Mutating a nanobody against YedF

The starting design is a 116-residue nanobody that sits against the bacterial sulfurtransferase-like selenium metabolism protein YedF, using all three CDR loops and part of its framework. Every structure and binding outcome here is a computational estimate, and none has been measured.

Target sequence: MVMCGTDSLGSGDRELGGKLMTSFLRTLEEMGEELWQLVFVNSGVKLAIETSEVLDDLKRLERNGTTILVCGTCLTHFELLEKKQVGVTTNMLDIVTAMQLADKVINV

Starting binder sequence: EVQLVESGGGQVETGGSLRLSCQASGSISSFKRVAWFRQRPGKEREFVATIQIKRDKLTYGSSVKGRFTISRDNAKSTVYLQMNSLKPEDTAVYYCYADARTSMSWGQGTQVTVSS

The predicted pose of the binder on its target:
């Protein structure tokens, strides 16, 4: 399970962090069936909307068997609920459930 | 959306056994994971057991390991929880959870009551 808490990988330069997140998500395809779930919370939900630069990458991950979870409370907060284009809109119960079931949780 | 229906709950004496069933509205062969959770009176929902469907990998909560067994029957679209050596502490509502790839689903729950 991989959890993305922001739309930027790491703290610091936002432009660089955005490019690193794009590279990270494209590289996740190499995990194949080892990647059970990819979870977006907080500002990370912005990666799953219609204007996202990684939208096609996320759709490809989903088609290839990764479950993508997108925090519904977070989408509502940013007024993006109707703009989500990939993944399952979920809640904290499902996210915590996934964390309990996962063999490994990687937080980025 | 996948629907899950739990059954097989009831009242049993300490040391007894029950078998819970979780039937899905569609095939489970493509599911990622199916799990059992329980909610004891006044407590939060807690993990009991899970199966990774493709890998047939089983994992158990520490309080039930050695007493409970999760299994599946793909032909019946059903996941089971065999509960042996039941204790009063096992009294709870038992819930089925599934990651069916396109949806996360919870069943309605089935009550298990273990009497002294």
């Amino acid at each position: 399970m991989v959890m993305c808490g922001t739309d930027s990988l790491g703290s610091g330069d936002r432009e660089l962090g955005g490019k690193l997140m794009t590279s990270f998500l494209r590289t996740l395809e190499e995990m194949g069936e080892e990647l059970w779930q990819l979870v977006f919370v907080n500002s990370g939900v912005k990666l799953a909307i219609e204007t996202s630069e990684v939208l096609d990458d996320l759709k490809r991950l989903e088609r290839n068997g990764t479950t993508i979870l997108v925090c519904g409370t977070c989408l509502t907060h940013f007024e993006l609920l109707e703009k989500k284009q990939v993944g399952v809109t979920t809640n904290m119960l499902d996210i915590v459930t996934a964390m309990q079931l996962a063999d490994k949780v990687i937080n980025v | 959306e996948v629907q899950l229906v739990e059954s097989g709950g009831g009242q049993v004496e300490t040391g007894g056994s029950l078998r819970l069933s979780c039937q899905a509205s569609g095939s489970i062969s493509s599911f990622k994971r199916v799990a059992w959770f329980r909610q004891r009176p006044g407590k939060e929902r807690e993990f009991v057991a899970t199966i990774q469907i493709k890998r047939d990998k089983l994992t158990y909560g520490s309080s039930v390991k050695g007493r409970f067994t999760i299994s599946r029957d793909n032909a019946k679209s059903t996941v089971y929880l065999q509960m042996n050596s039941l204790k009063p502490e096992d009294t709870a509502v038992y819930y089925c959870y599934a990651d069916a790839r396109t949806s996360m689903s919870w069943g309605q729950g089935t009550q298990v009551t273990v009497s002294s």

Numbering runs sequentially along each chain, not by an antibody scheme, and residues belong to the binder unless marked as the target's. Ala35, Phe37, Phe47, Thr50 and Tyr97 gather around target Leu101, while Lys32, Arg33 and Asp99 lie against target Trp36. In CDR2, Lys54, Arg55 and Lys57 form salt bridges with target Glu33, Glu34 and Asp103, respectively.

The first design changes Arg33 to Lys in CDR1 and Arg55 to Tyr in CDR2. Arg33 rests on target Trp36 and hydrogen bonds to the backbone of target Leu101; Arg55 pairs with target Glu34. This form of the binder is predicted to grip the target less tightly. It has no reliable modelled placement, and neither mutation can be blamed alone.

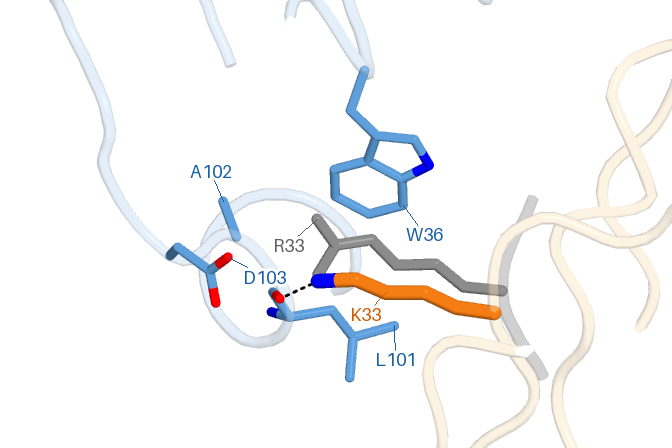
Arg33 to Lys beside target Trp36, Leu101 and Asp103, with the old side chain gray, the new one orange and target residues blue. These views use one predicted model apiece and draw its polar contacts as dashes; the description keeps to bonds found in a majority of the models.

Again from the start, Arg33 to Met replaces the same Trp36 and Leu101 partner, while Lys57 to Arg alters the salt bridge to target Asp103. What the pair does, basically, is reduce predicted binding. The model cannot place this variant with confidence, so the cause stays open and the starting design is kept.

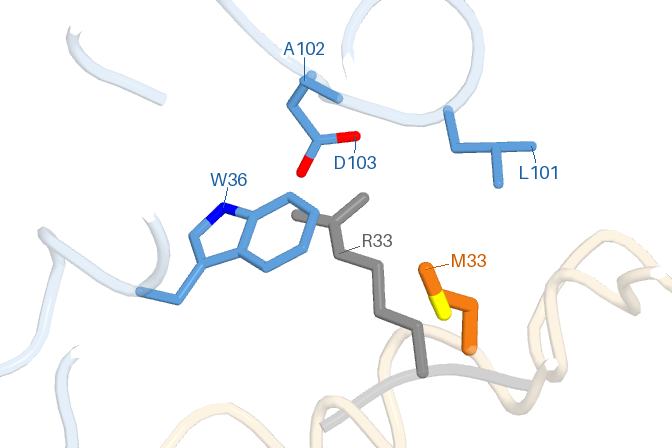
Arg33 to Met near target Trp36, Leu101 and Asp103.

Tyr97 to Pro replaces a CDR3 ring that lies against target Thr97 and Leu101. According to the prediction, this makes the binder worse at holding the target. No dependable complex emerges, but proline offers much less packing surface and may also distort the backbone.

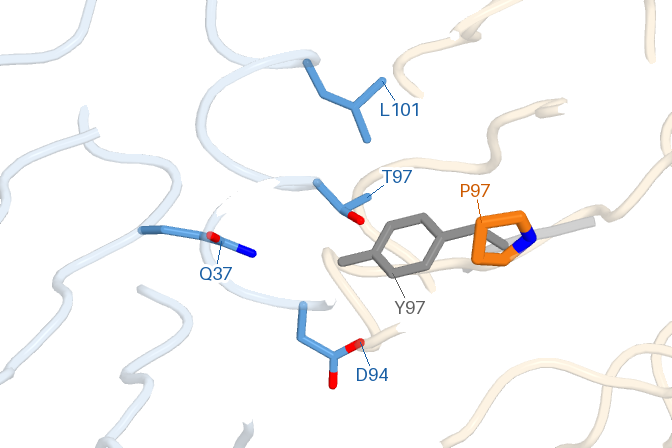
Tyr97 to Pro, overlaid on the earlier design's pose, with target Thr97 and Leu101.

The next design combines Lys32 to Arg in CDR1 with Thr102 to Gly in CDR3. Lys32 touches target Trp36 and Gly65, bonding to the latter's backbone, and Thr102 grazes target Val88. In silico, the pair should raise affinity for the target. Arg32 hydrogen bonds to the target backbone at Glu33, Leu35 and Gly65, and the Gly102 backbone bonds to target Thr67. Arg33 gains a salt bridge to target Asp103, though Trp106 leaves target Leu93. Arginine's extra hydrogen bond donors or glycine's flexibility could be responsible. Both mutations are carried forward.

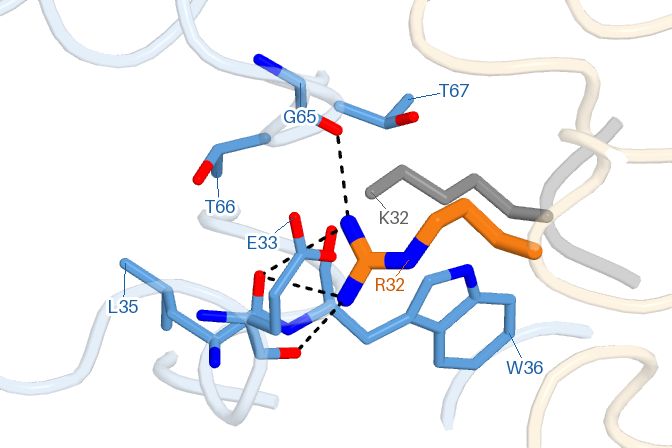
Lys32 to Arg among target Glu33, Leu35, Trp36 and Gly65.

Arg33 to Gly removes the side chain now touching target Trp36 and Asp103. This variant's predicted engagement with the target likely fades sharply. Its placement is uncertain, but glycine may leave a gap at the interface and loosen CDR1.

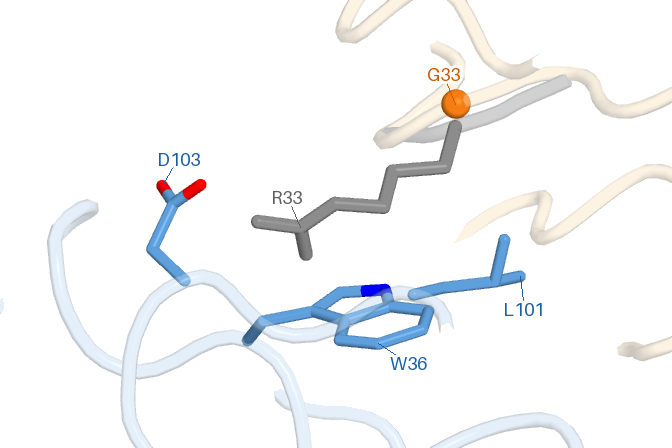
Arg33 to Gly, overlaid on the earlier design's pose, with target Trp36, Leu101 and Asp103.

Ala35 to Val enlarges a small CDR1 residue in contact with target Leu101. The valine form is predicted to grip the target far less tightly than the best design so far. There is no trustworthy structure to inspect, though the cluster around that leucine plausibly lacks room for a branched side chain.

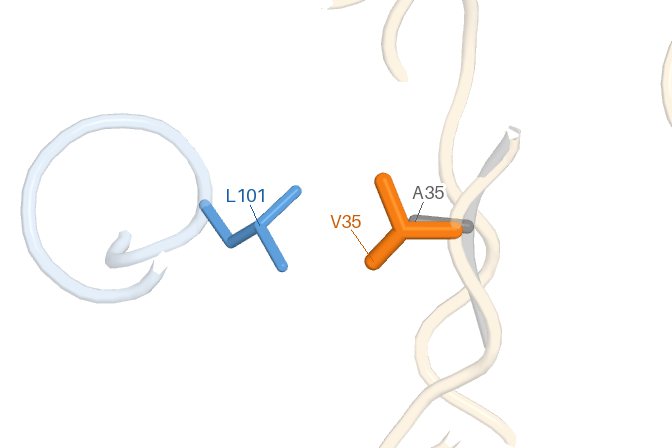
Ala35 to Val, overlaid on the earlier design's pose, with target Leu101.

Arg33 to Gln puts a shorter, neutral side chain where arginine meets target Trp36 and Asp103. What this does, basically, is boost predicted binding. Gln33 gives up the salt bridge, but lies against target Leu101 and hydrogen bonds to its backbone. Gln52 settles against target Trp36, and Arg32 trades bonds to target Glu33 and Leu35 for ones to target Trp36 and Thr67. Glutamine may simply fit this space better, and it joins the best design so far.

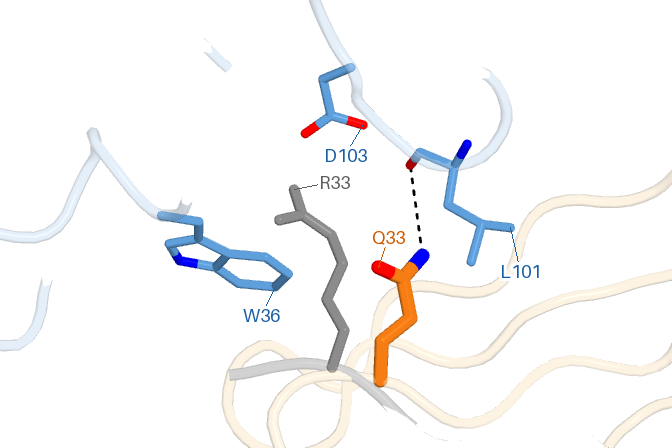
Arg33 to Gln beside target Trp36, Leu101 and Asp103.

Met104 to Phe changes a CDR3 residue resting on target Leu69 and Asp94. According to the prediction, the binder is about as good at holding the target as before. The ring touches the same residues, apparently adding little in this setting, so Met104 stays.

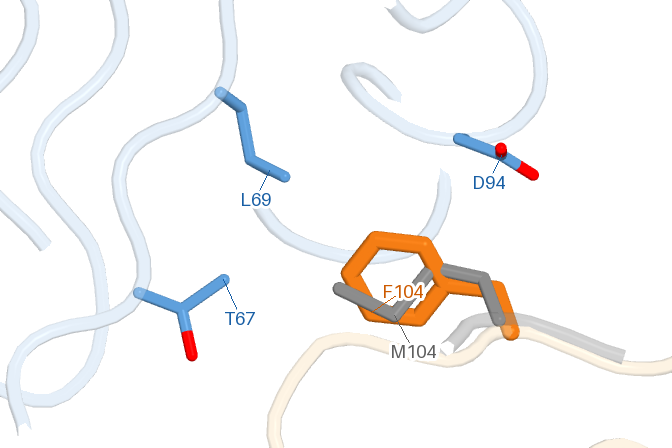
Met104 to Phe near target Thr67, Leu69 and Asp94.

Gln33 to Arg comes next, together with Gly102 to Arg. Gln33 contacts target Leu101, while Gly102 now only brushes target Thr67 and Val88. In silico, the pair should greatly lower affinity for the target. No convincing placement is found. Arginine has already done less well than glutamine at position 33, and a bulky residue at 102 may add a penalty of its own.

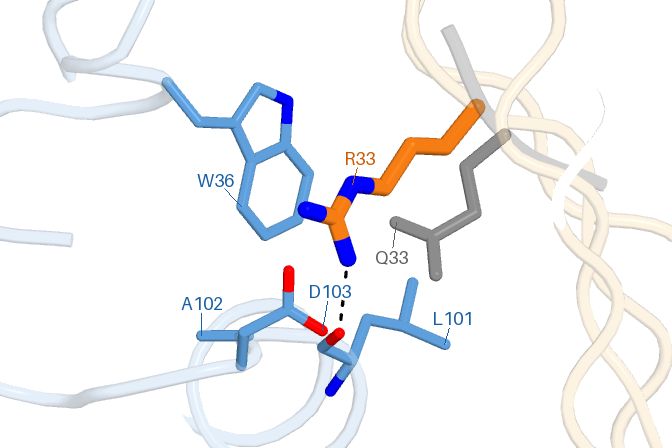
Gln33 to Arg near target Trp36, Leu101 and Asp103.

Asp99 to Ile makes a CDR3 residue hydrophobic where it hydrogen bonds to target Gln37. The variant's modelled engagement with the target likely fades. Ile99 only skims target Gln37, Thr67 and Leu101. Ala100 and Arg101 gain hydrogen bonds, but Arg32 loses target Thr67, and Arg55 loses target Glu34 and Trp36. Isoleucine seems to surrender a polar contact without fitting closely enough to repay it.

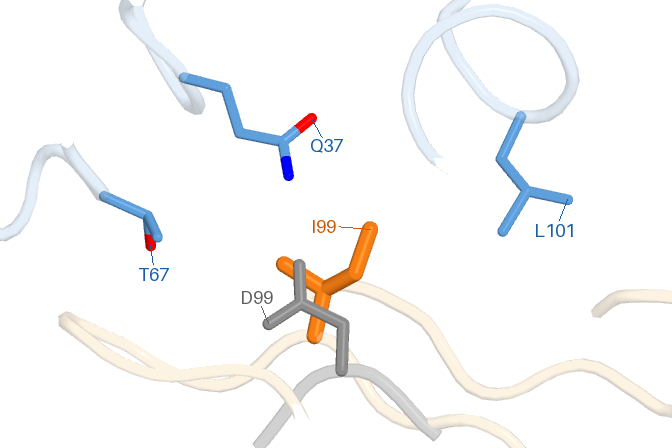
Asp99 to Ile with target Gln37, Thr67 and Leu101.

Another design pairs Arg32 to Gln with Arg55 to Trp. Arg32 bonds to target Thr67 and the backbone of target Trp36 and Gly65; Arg55 bridges target Glu34 and Asp103. This form is predicted to grip the target much less tightly. Both new residues still touch target Trp36, and Gln32 keeps the Thr67 bond, but the backbone bonds and salt bridges disappear. Removing two positive charges beside an acidic patch is a plausible cause.

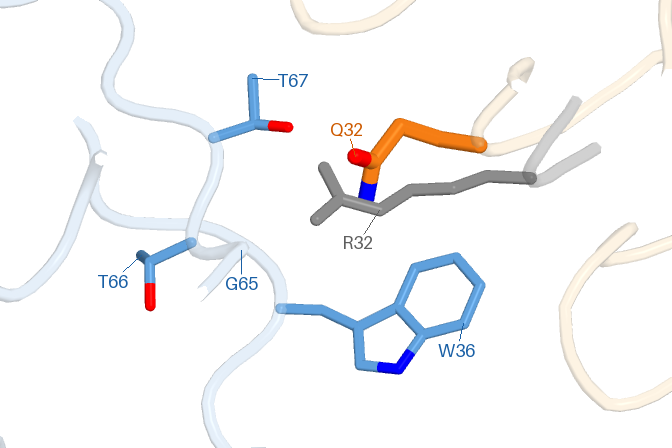
Arg32 to Gln beside target Trp36, Gly65 and Thr67.

Within CDR3, Tyr97 to His accompanies Arg101 to Tyr. Tyr97 covers target Thr97 and Leu101, whereas Arg101 scarcely reaches target Gly65 and Thr67. What these mutations do is reduce computed binding. His97 keeps target Thr97 but loses Leu101, and Tyr101 makes little contact. Gln33, Gln52 and Arg55 also lose polar contacts. The smaller ring may cover the target leucine poorly, though its effect is not isolated.

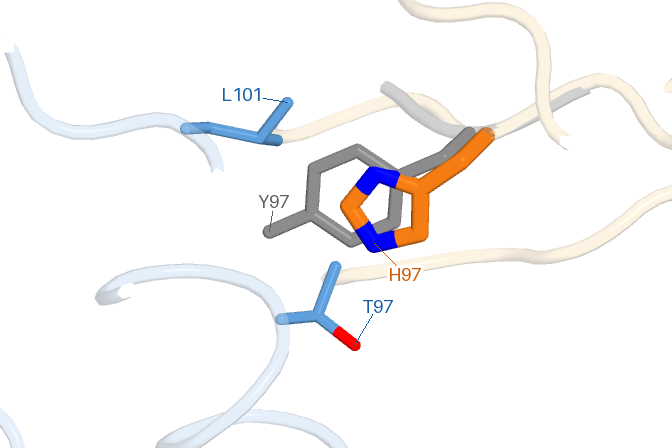
Tyr97 to His with target Thr97 and Leu101.

Arg32 to Phe and Met104 to Gly alter the hydrogen bond donor to target Trp36, Gly65 and Thr67 and the side chain on target Leu69 and Asp94. According to the prediction, they make the binder far worse at holding the target. The complex is unresolved, but phenylalanine cannot donate those bonds and glycine has no side chain to pack, so either could contribute.

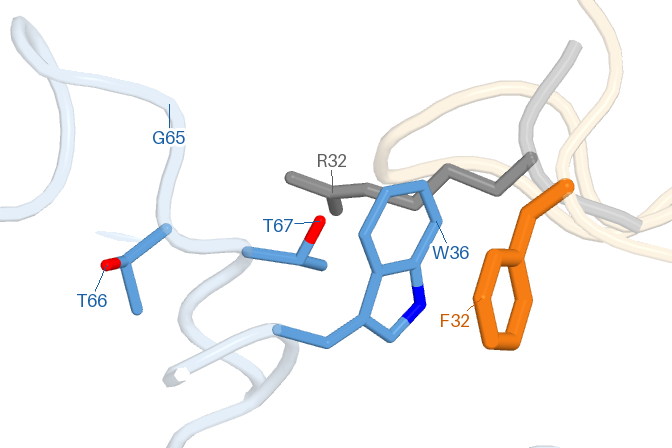
Arg32 to Phe near target Trp36, Gly65 and Thr67.

Arg32 to Lys revisits that donor, alongside Thr50 to Ser, which trims a CDR2 contact with target Leu101. In silico, these mutations should lower affinity for the target. Lys32 retains arginine's partners, but Ser50 hardly reaches the leucine and Gln33 loses its bond to that residue's backbone. The missing methyl group may matter, although lysine could share the blame.

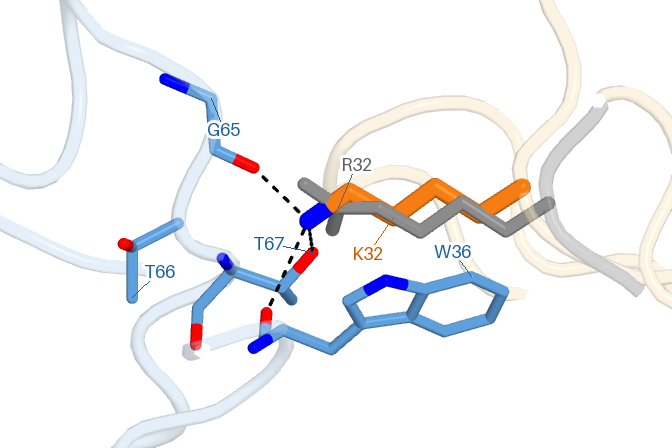
Arg32 to Lys beside target Trp36, Gly65 and Thr67.

Gln33 to Tyr places an aromatic ring where glutamine touches target Leu101 and bonds to its backbone. The variant's predicted engagement with the target likely falls steeply. With no reliable placement to examine, crowding by the rigid ring is only a guess.

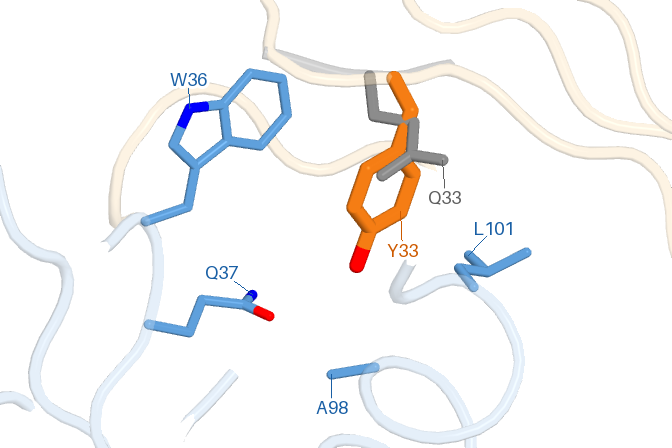
Gln33 to Tyr among target Trp36, Gln37, Ala98 and Leu101.

Tyr97 to Arg exchanges the ring on target Thr97 and Leu101 for a flexible, charged chain. The arginine form is expected to grip the target far less tightly. Its contacts cannot be assigned, but a charge probably suits this largely nonpolar patch poorly.

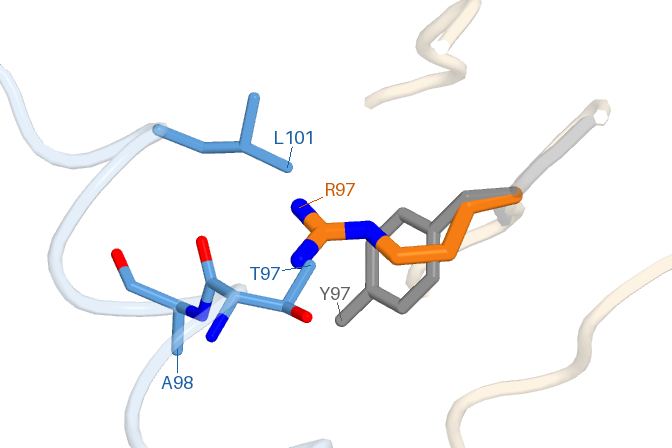
Tyr97 to Arg, overlaid on the earlier design's pose, with target Thr97, Ala98 and Leu101.

Asp99 to Leu replaces the hydrogen bond partner of target Gln37. What it does, basically, is boost predicted binding. Leu99 nestles against target Trp36, Gln37 and Thr67. Arg32 exchanges its bonds to target Trp36 and Thr67 for a backbone bond and salt bridge with target Glu33. Arg45 reaches target Leu93, while Gln33 loses its backbone bond to the target. Given isoleucine's result, shape probably matters as well as hydrophobicity, since leucine branches farther from the backbone. Leu99 is carried forward.

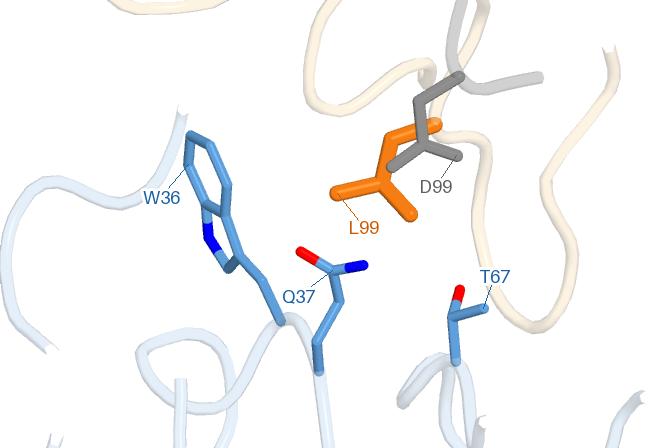
Asp99 to Leu with target Trp36, Gln37 and Thr67.

Met104 to Phe is tried on this new background, where methionine touches only target Asp94. According to the prediction, it makes the binder better at holding the target. Phe104 spans target Leu69, Val88 and Asp94, and is kept. The same mutation was about neutral before Leu99 arrived, which suggests that leucine changes how CDR3 sits and lets the ring contribute.

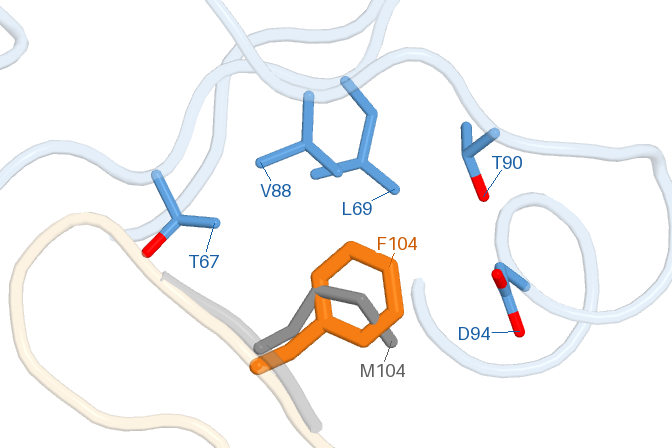
Met104 to Phe among target Leu69, Val88 and Asp94.

This is the best design overall, carrying Lys32 to Arg, Arg33 to Gln, Asp99 to Leu, Thr102 to Gly and Met104 to Phe. Its predicted binding is far better than the starting design's, and its interface is modelled with confidence.

Final binder sequence: EVQLVESGGGQVETGGSLRLSCQASGSISSFRQVAWFRQRPGKEREFVATIQIKRDKLTYGSSVKGRFTISRDNAKSTVYLQMNSLKPEDTAVYYCYALARGSFSWGQGTQVTVSS

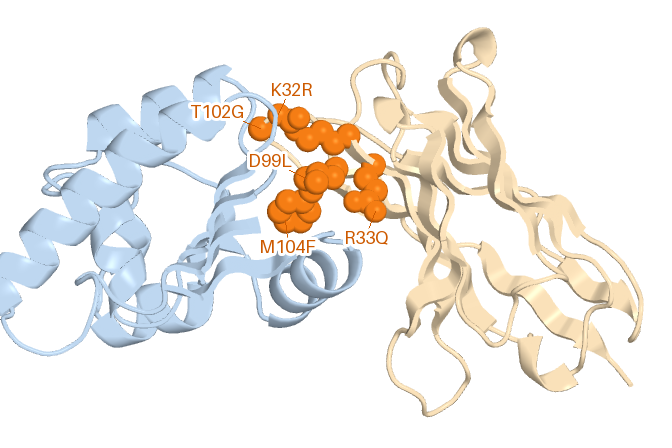
The whole final complex, with the target pale blue, the binder pale orange and side chains that differ from the start as orange spheres.

Against YedF, the predictions favor a close, largely nonpolar fit around target Thr97 and Leu101, built from a small Ala35, Thr50 and the aromatic Phe37, Phe47 and Tyr97. Beside target Trp36, they favor arginine at 32 to bond with the target backbone, glutamine at 33 and leucine at 99. With that leucine present, phenylalanine at 104 extends the packing to target Leu69 and Val88. The favored design also keeps Arg55 and Lys57 facing the acidic patch of target Glu34 and Asp103, and lays the CDR3 backbone around Gly102 against target Gly65 and Thr67.

The predictions argue against valine at 35, glycine or tyrosine at 33, proline or arginine at 97, and isoleucine at 99. Removing the positive charges at 32 and 55 also looks costly, though that evidence comes only from paired mutations. Similar side chains are not interchangeable here, and a neutral mutation can be worth retrying once its surroundings change.